The target is a thioesterase domain-containing protein from Eubacteriales.

Target sequence: MKALYERIRSSFDRQNFLALLGAELESVELGRVVISCRRREDLTQQQGFLHGGVVTSIADVTCGYTALTVIPERQEVLTVEFKINLLRPVTGRKIIAAGSVVKAGSSPVITEAEVTDADSGKPAAKMLATMIPAAKKEEPV

Starting nanobody, numbered sequentially along the chain: QVQLQESGGGLVQPGGSLRLSCAASGTDLSLYPVGWYRQAPGKERELVASIYSPTFMHYAESVEGRFTISRDNVKNTLYLQMNSLKPEDTAMYYCRDSKTDSWGQGTQVTVSS

Backbone model:
Amino acid sequence: MKALYERIRSSFDRQNFLALLGAELESVELGRVVISCRRREDLTQQQGFLHGGVVTSIADVTCGYTALTVIPERQEVLTVEFKINLLRPVTGRKIIAAGSVVKAGSSPVITEAEVTDADSGKPAAKMLATMIPAAKKEEPV
Amino acid sequence: QVQLQESGGGLVQPGGSLRLSCAASGTDLSLYPVGWYRQAPGKERELVASIYSPTFMHYAESVEGRFTISRDNVKNTLYLQMNSLKPEDTAMYYCRDSKTDSWGQGTQVTVSS
């Protein structure tokens, strides 16, 4: 559990894009990762809603890290495909994406994420994603 | 078949406490998210608290610090400990399982002197 958290945390902290978004890693469990992101003015679309691209990015990363929790430590994960349904505009101050494993076979790993508007508790998006394990890049590059 | 049964509501004086329970069958409440909602007469149902993982919970601002959500996986039961109750907390309280989008029938909480 401590090693799993540190594996995910270390990867999360190296993602410049997540730092740009202000994403926060809220919890890491085997087969479940929770990531949040605050709605900021610089992340909104023209009507003031949280941009669908931000919702999609948070859902994707959540699916990816959820898959990584069930993949051997020597491997990384690559997204093959996903589908997202954007169900409601986000007007609350925060979204919360919670990932689950749908299928944890050797390859592929199928994960899903439910994105919730934290203020209303209503679903904002649902993603189903296909992930594959990949060998880590050799350290001296 | 999913069934959610709330209990533990009642009449209580301001400042009092209640503990609500939601017993589940046909679903596993450890498959988050799960949570409590409430609906006062003439108002829309609103979120009270949710559990997103064993270690991450979210609370509405109006109840933070006063209410605590928890669950017992052995009993497959969701709880809401409500302390320092106020008249504004008067409502029908419902548990919800987000994975199956299932609701219970509700339990009434009335805070009145």

All structures and effects described here come from computational prediction, and none has been tested by experiment.

The p.Phe56Leu variant of the starting nanobody, which serves as the first template, is a much poorer predicted binder. Phe56 in CDR2 rests against Glu26, Val34 and Ile96 on the target's strands, whereas the leucine variant cannot be placed reliably. Leucine is also hydrophobic, so this patch may need the breadth of a flat ring.

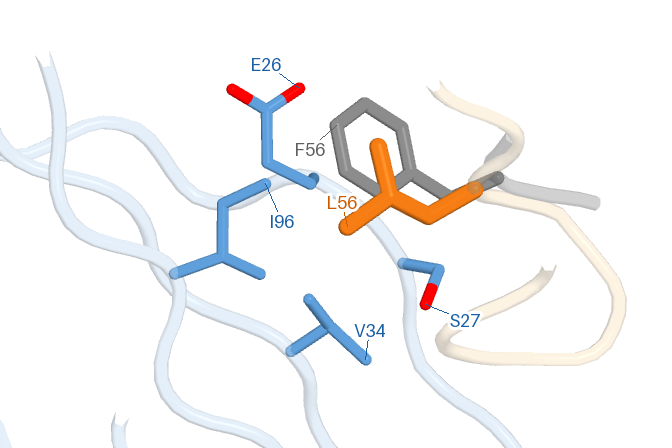
p.Phe56Leu overlaid on the template's pose near target Glu26, Val34 and Ile96, with the old side chain gray, the new one orange and target residues blue. Dashes in these pictures mark polar contacts in a single prediction; a bond that most other predictions lack is treated as absent in the text.

Together, p.Tyr52Trp, p.His58Asn and p.Arg96Asn are expected to help, and this variant becomes the template. In CDR2, Trp52 keeps the backbone hydrogen bond to target Arg32 and the packing against Ile96 and Thr116, while exchanging Val34 for Ala98. Asn58 preserves the histidine's contacts with target Ile96 and Ala118. In CDR3, Arg96 only grazes the target, and Asn96 makes no consistent contact. The pose shifts, and the binder loses its contacts from Pro54 and Thr55 to Glu29 and from Tyr37 to Gly121. The larger indole may suit the nonpolar surface, but the three effects cannot be separated.

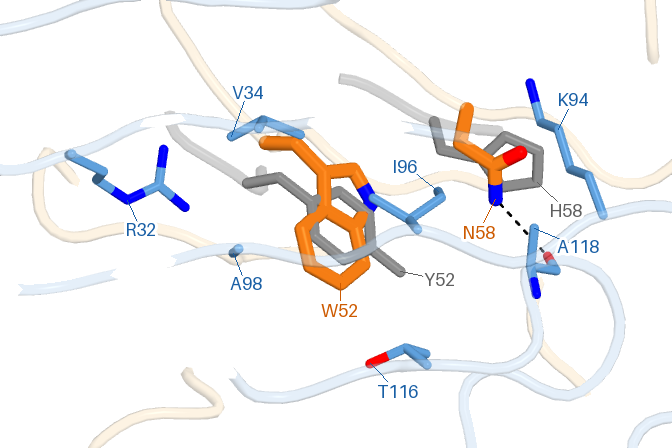
p.Tyr52Trp and p.His58Asn with target Arg32, Val34, Ile96, Ala98, Thr116 and Ala118.

With p.Thr55Tyr and p.Phe56Tyr, the nanobody is less likely to bind, by the model. Tyr56 retains the phenylalanine's packing and adds a hydrogen bond to target Lys94, while Tyr55, like the threonine, only skims the target near Glu26. Framework Leu47 loses contact with target Gly121. These small changes do not clearly explain the decline.

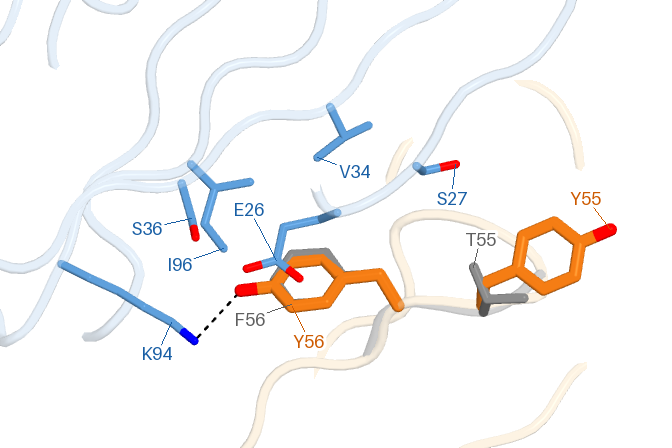
p.Thr55Tyr and p.Phe56Tyr with target Glu26, Ser27, Val34, Lys94 and Ile96.

Combining p.Tyr32Asp with p.Phe56Ser is expected to hurt greatly. The pair removes the CDR1 ring lying against target Arg32 and the CDR2 ring covering Val34 and Ile96, and no dependable pose emerges. Aspartate could in principle pair with the arginine, but any such benefit is not enough here.

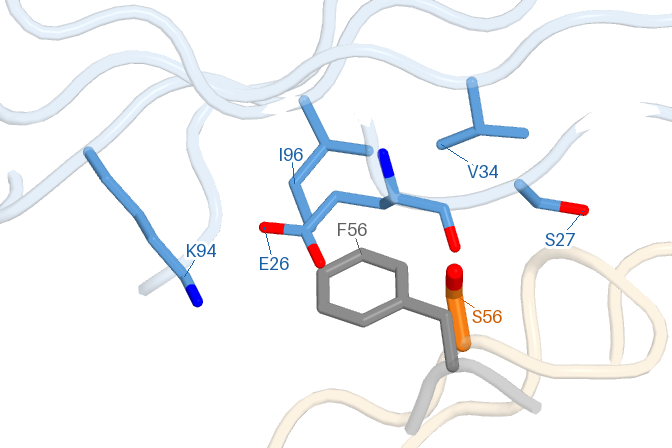
p.Phe56Ser overlaid on the template's pose near target Glu26, Val34 and Ile96.

The variant carrying p.Tyr32His, p.Pro33Thr and p.Tyr59Gly is a far poorer predicted binder. In the template, Tyr32 leans on target Arg32, while Pro33 and Tyr59 merely brush target Arg32 and Arg93, respectively. The variant's placement is uncertain. Losing a proline and gaining a glycine could loosen the binding loops, although no single mutation can be blamed.

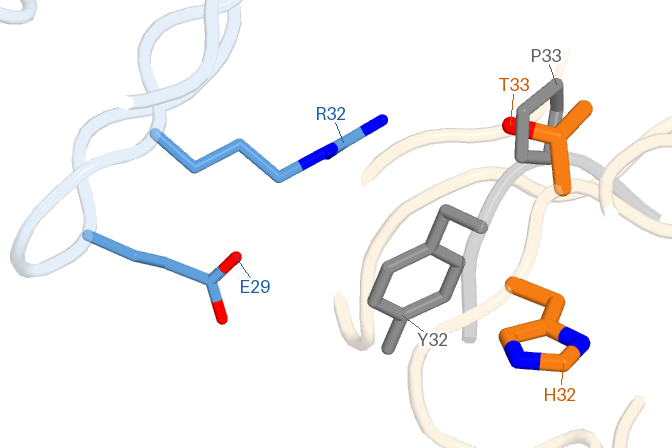
p.Tyr32His and p.Pro33Thr overlaid on the template's pose near target Glu29 and Arg32.

Introducing p.Tyr32Pro and p.Pro54Asn gives a better predicted binder, and both mutations enter the template. Pro32 lies against target Arg32 as the tyrosine did, so this contact does not require an aromatic ring. Asn54, like the proline, makes only glancing contact with target Glu29. The contacts do not account for the gain, which may reflect altered backbone preferences in CDR1 or CDR2.

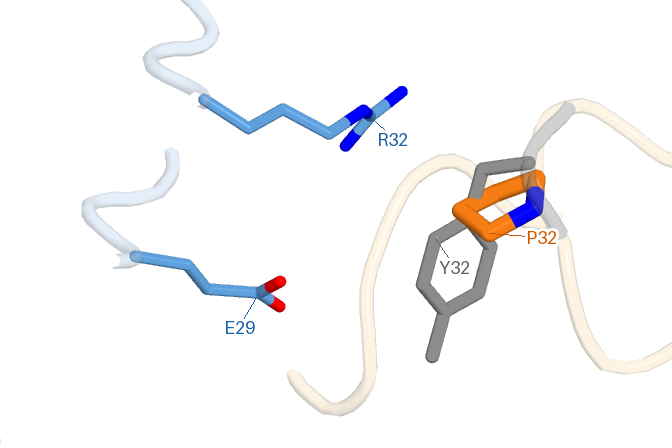
p.Tyr32Pro with target Glu29 and Arg32.

By the model, p.Ser98Met makes the nanobody more likely to bind, and it is carried forward. Ser98 in CDR3 has no stable contact in the template, while the longer methionine just reaches target Thr116 and Gly121. Framework Tyr37 now touches Gly121 and hydrogen-bonds to its backbone, and Leu47 forms a backbone-to-backbone hydrogen bond with target Asp119. Binder Asn58 loses its bond to Ala118. The benefit may therefore be indirect, arising from better seating of the framework against this target loop.

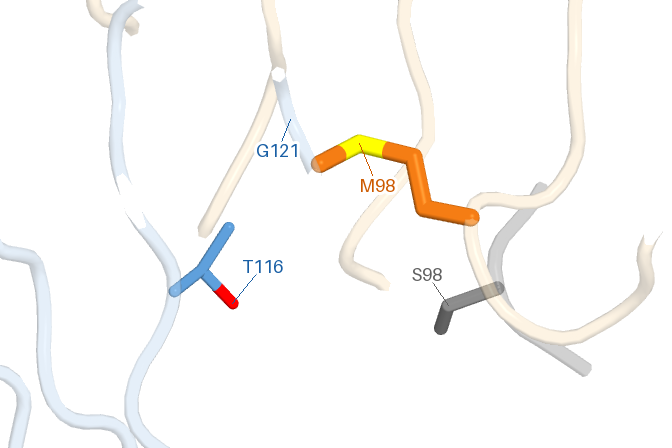
p.Ser98Met with target Thr116 and Gly121.

The pair p.Ser53Thr and p.Phe56Arg leaves the nanobody much less likely to bind, by the model. The template's Ser53 hydrogen-bonds to target Ser27, but the variant has no reliable pose. Although arginine might complement target Glu26, it is probably a poor cover for Val34 and Ile96. The effect of the added methyl group at binder position 53 is unresolved.

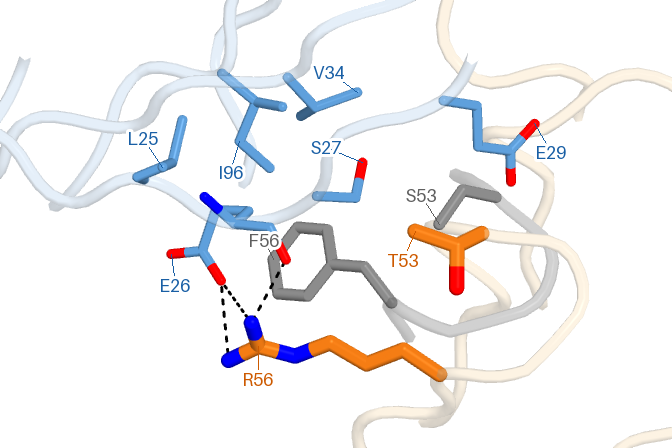
p.Ser53Thr and p.Phe56Arg with target Glu26, Ser27, Val34 and Ile96.

On its own, p.Trp52Asn is expected to hurt severely. In the current template, Trp52 spans target Val34, Ile96, Ala98 and Thr116, of which asparagine reaches only Ile96. The backbone bond to target Arg32 survives, and binder Ser53 and Thr55 gain hydrogen bonds to Glu29. These polar contacts apparently cannot make up for the lost nonpolar packing.

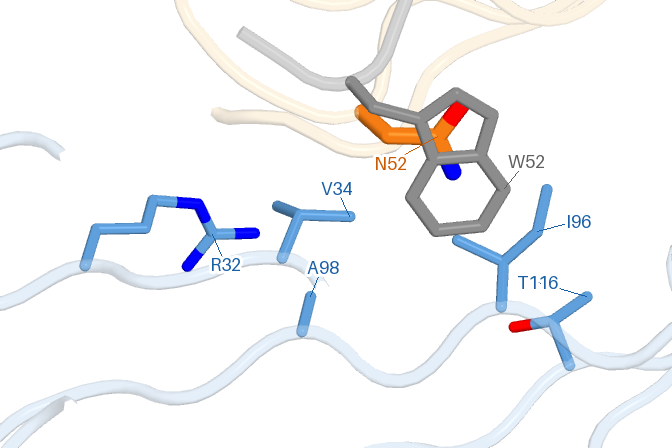
p.Trp52Asn with target Arg32, Val34, Ile96, Ala98 and Thr116.

A much poorer predicted binder results from p.Trp52Leu, p.Thr55Val and p.Phe56Lys. Both rings that cover target Val34 and Ile96 are removed, and the complex cannot be modelled with confidence. Their loss is a likelier cause than the change at Thr55, which has little contact with the target.

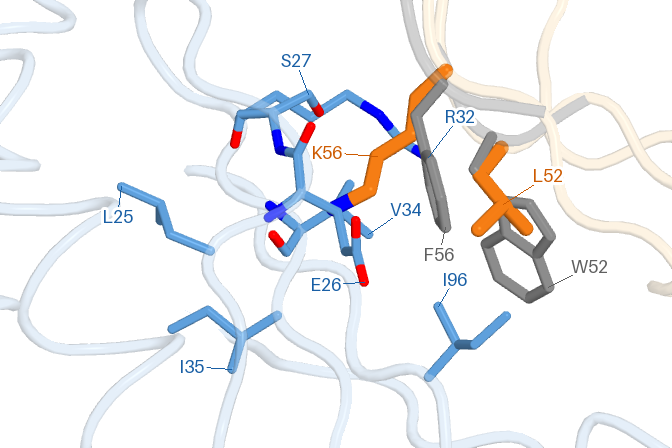
p.Trp52Leu and p.Phe56Lys overlaid on the template's pose near target Glu26, Arg32, Val34 and Ile96.

The CDR1 mutation p.Pro33Glu is expected to hurt. Where proline scarcely meets target Arg32, glutamate forms a salt bridge with it, but also approaches the like-charged target Glu114. Binder Tyr37 loses its contacts with Gly121, and Asn54 loses the backbone hydrogen bond it makes to Glu29 in this template. Repulsion and the loss of proline's rigidity may outweigh the new ion pair.

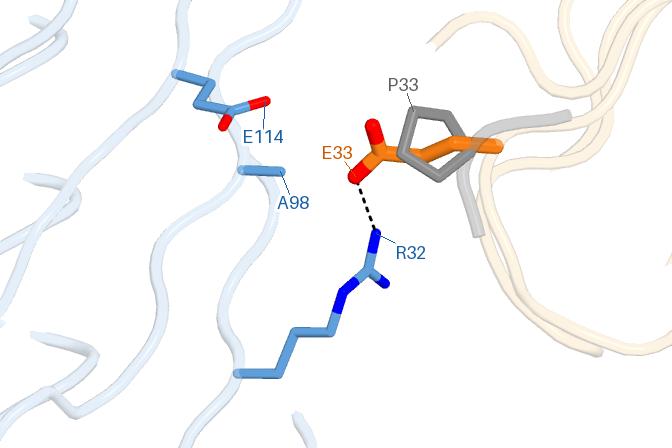
p.Pro33Glu with target Arg32, Ala98 and Glu114.

With p.Ser53Tyr, the nanobody is far less likely to bind, by the model. Tyrosine gives up the serine's hydrogen bond to target Ser27, instead lying against Arg32, Val34 and Ala98 and bonding to the Gly99 backbone. Neighboring Trp52 loses its backbone bond to target Arg32. The bulky ring seems to make its contacts at the expense of the existing CDR2 fit.

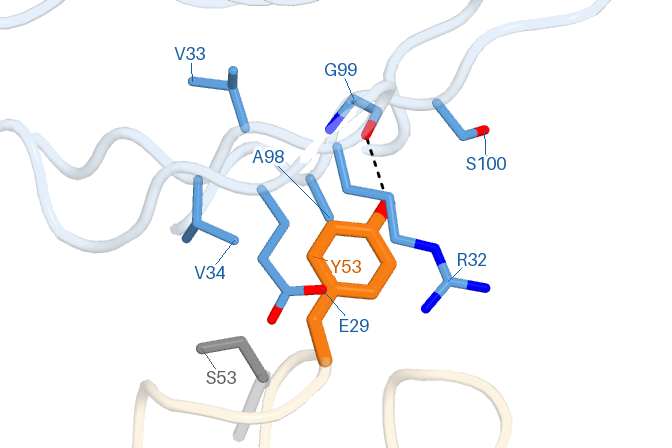
p.Ser53Tyr with target Arg32, Val34, Ala98 and Gly99.

Restoring three starting residues through p.Pro32Tyr, p.Trp52Tyr and p.Asn58His yields a far poorer predicted binder. Tyr32 only grazes target Arg32, and Tyr52 misses Ala98. His58 contacts target Ile96 and Ala118 but lacks the hydrogen bond to Lys94 that Asn58 makes in this template. The Tyr37 packing on Gly121 and the Leu47 bond to Asp119 also disappear, and new contacts from binder Leu31, Leu47 and Ser53 do not compensate. This supports the three template residues as a set, without ranking them.

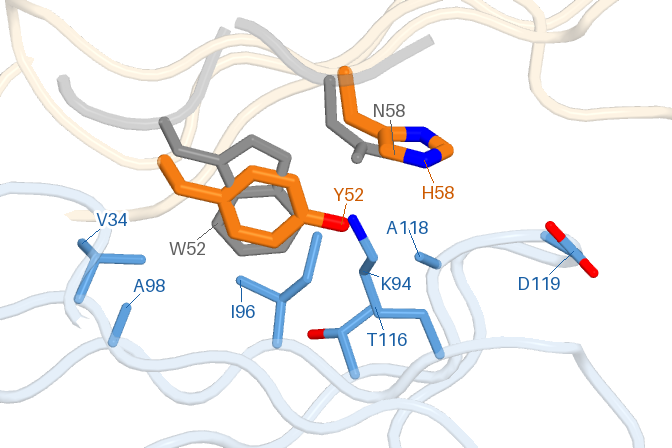
p.Trp52Tyr and p.Asn58His with target Val34, Lys94, Ile96, Ala98, Thr116 and Ala118.

The p.Asn54Ser mutation is expected to make little difference, and the template keeps asparagine. Asn54 bonds to target Glu29 through its backbone, and serine also forms a hydrogen bond with that residue. Either small polar side chain appears to suit this position.

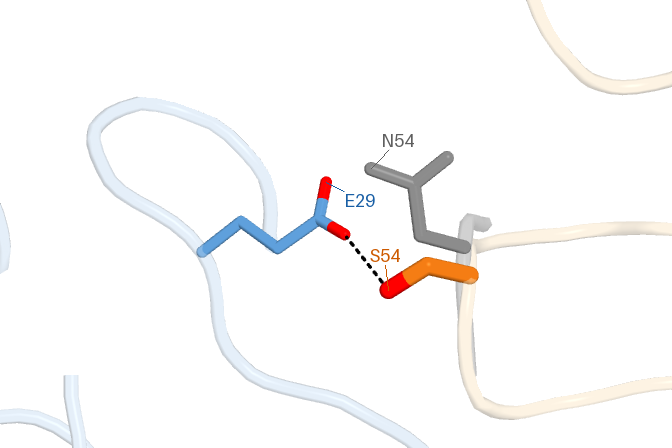
p.Asn54Ser with target Glu29.

By the model, the p.Phe56Asn variant is much less likely to bind. The phenylalanine's contacts with target Glu26, Val34 and Ile96 give way to an uncertain pose. A short, polar amide is presumably unable to shield the two hydrophobic side chains.

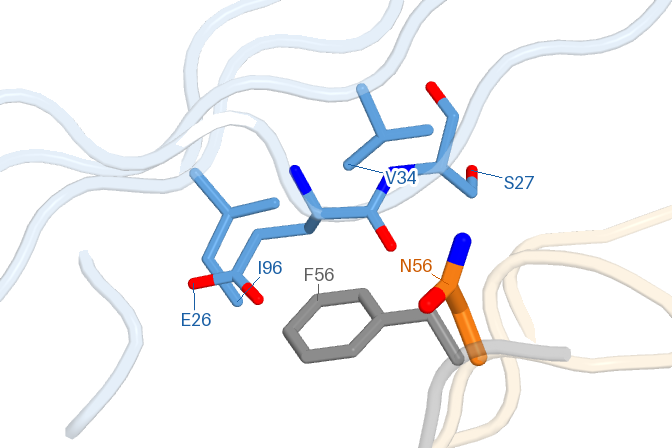
p.Phe56Asn overlaid on the template's pose near target Glu26, Val34 and Ile96.

Repeated in the current template, p.Phe56Leu is again expected to hurt greatly. This time a pose is obtained, in which leucine touches target Glu26 and Ile96 but not Val34. Binder Tyr37 and Leu47 lose their hydrogen bonds to Gly121 and Asp119. New contacts, including a salt bridge from binder Glu64 to target Arg93, do not offset the losses. Hydrophobicity alone appears insufficient at position 56.

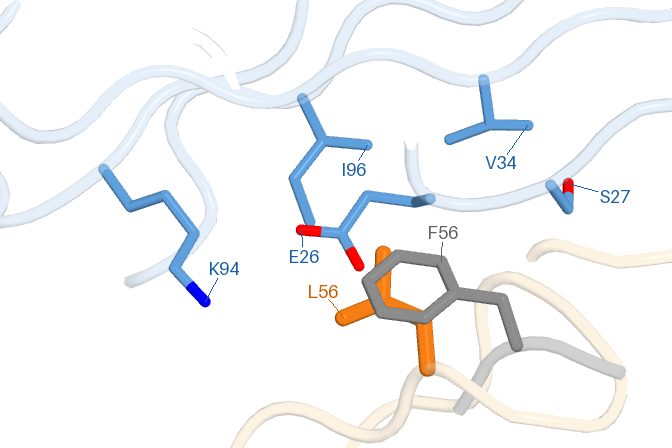
p.Phe56Leu with target Glu26, Val34 and Ile96.

Alone, p.Phe56Tyr gives about as good a predicted binder as the template, which is retained. The ring keeps all three packing partners, and the added hydrogen bond to target Lys94 brings no evident gain. This tolerance suggests that Tyr55 was responsible for the earlier decline with p.Thr55Tyr and p.Phe56Tyr, although the templates differ.

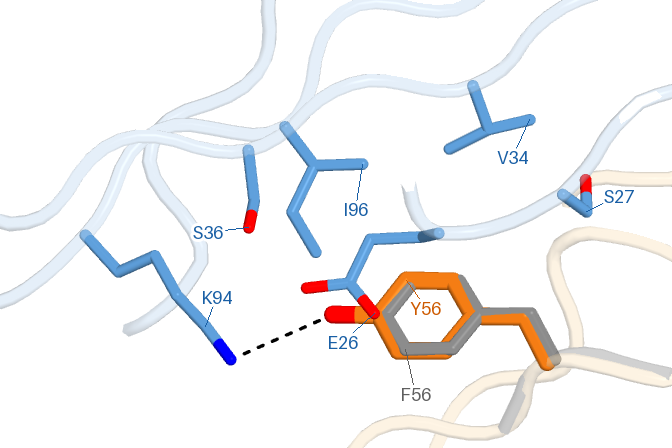
p.Phe56Tyr with target Glu26, Val34, Lys94 and Ile96.

The combination of p.Asn54His and p.Phe56His is expected to hurt substantially. His54 keeps the backbone bond to target Glu29 and adds a second hydrogen bond to it. His56, however, retains only Glu26, losing Val34 and Ile96, and binder Trp52 loses contact with Ala98. The smaller, more polar ring at position 56 is the likelier cause, though it is not tested alone.

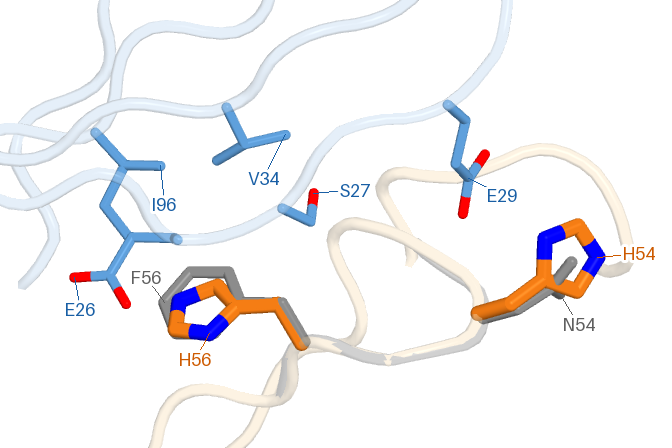
p.Asn54His and p.Phe56His with target Glu26, Glu29, Val34 and Ile96.

The best design overall carries p.Tyr32Pro, p.Tyr52Trp, p.Pro54Asn, p.His58Asn, p.Arg96Asn and p.Ser98Met. It is a far better predicted binder than the starting nanobody, and its interface is modelled with confidence.

Final sequence: QVQLQESGGGLVQPGGSLRLSCAASGTDLSLPPVGWYRQAPGKERELVASIWSNTFMNYAESVEGRFTISRDNVKNTLYLQMNSLKPEDTAMYYCNDMKTDSWGQGTQVTVSS

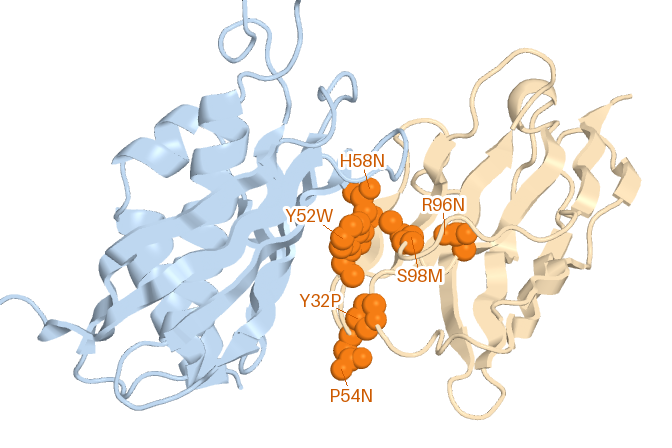
The final complex, with the target pale blue, the binder pale orange and side chains that differ from the start shown as orange spheres.

Against this target, the predictions favor two large aromatic residues in CDR2 covering the strand surface around Val34 and Ile96. These are tryptophan at binder position 52, which also reaches target Ala98 and Thr116, and phenylalanine or tyrosine at 56. Small polar residues suit the margins: Ser53 bonds to target Ser27, asparagine or serine at 54 to Glu29, and Asn58 to Lys94. Binder Pro32 rests against target Arg32, although its benefit, like that of Asn58 and Asn96, is seen only in combination. Met98 is favored, possibly because it helps framework Tyr37 and Leu47 meet the target loop at Asp119 and Gly121, while binder Glu61 pairs with Arg93.

The predictions disfavor smaller or charged replacements for the aromatic pair, a bulky ring at 53 and perhaps at 55, and glutamate at 33, near target Glu114. Extra hydrogen bonds or salt bridges do not rescue any variant that gives up the central aromatic packing.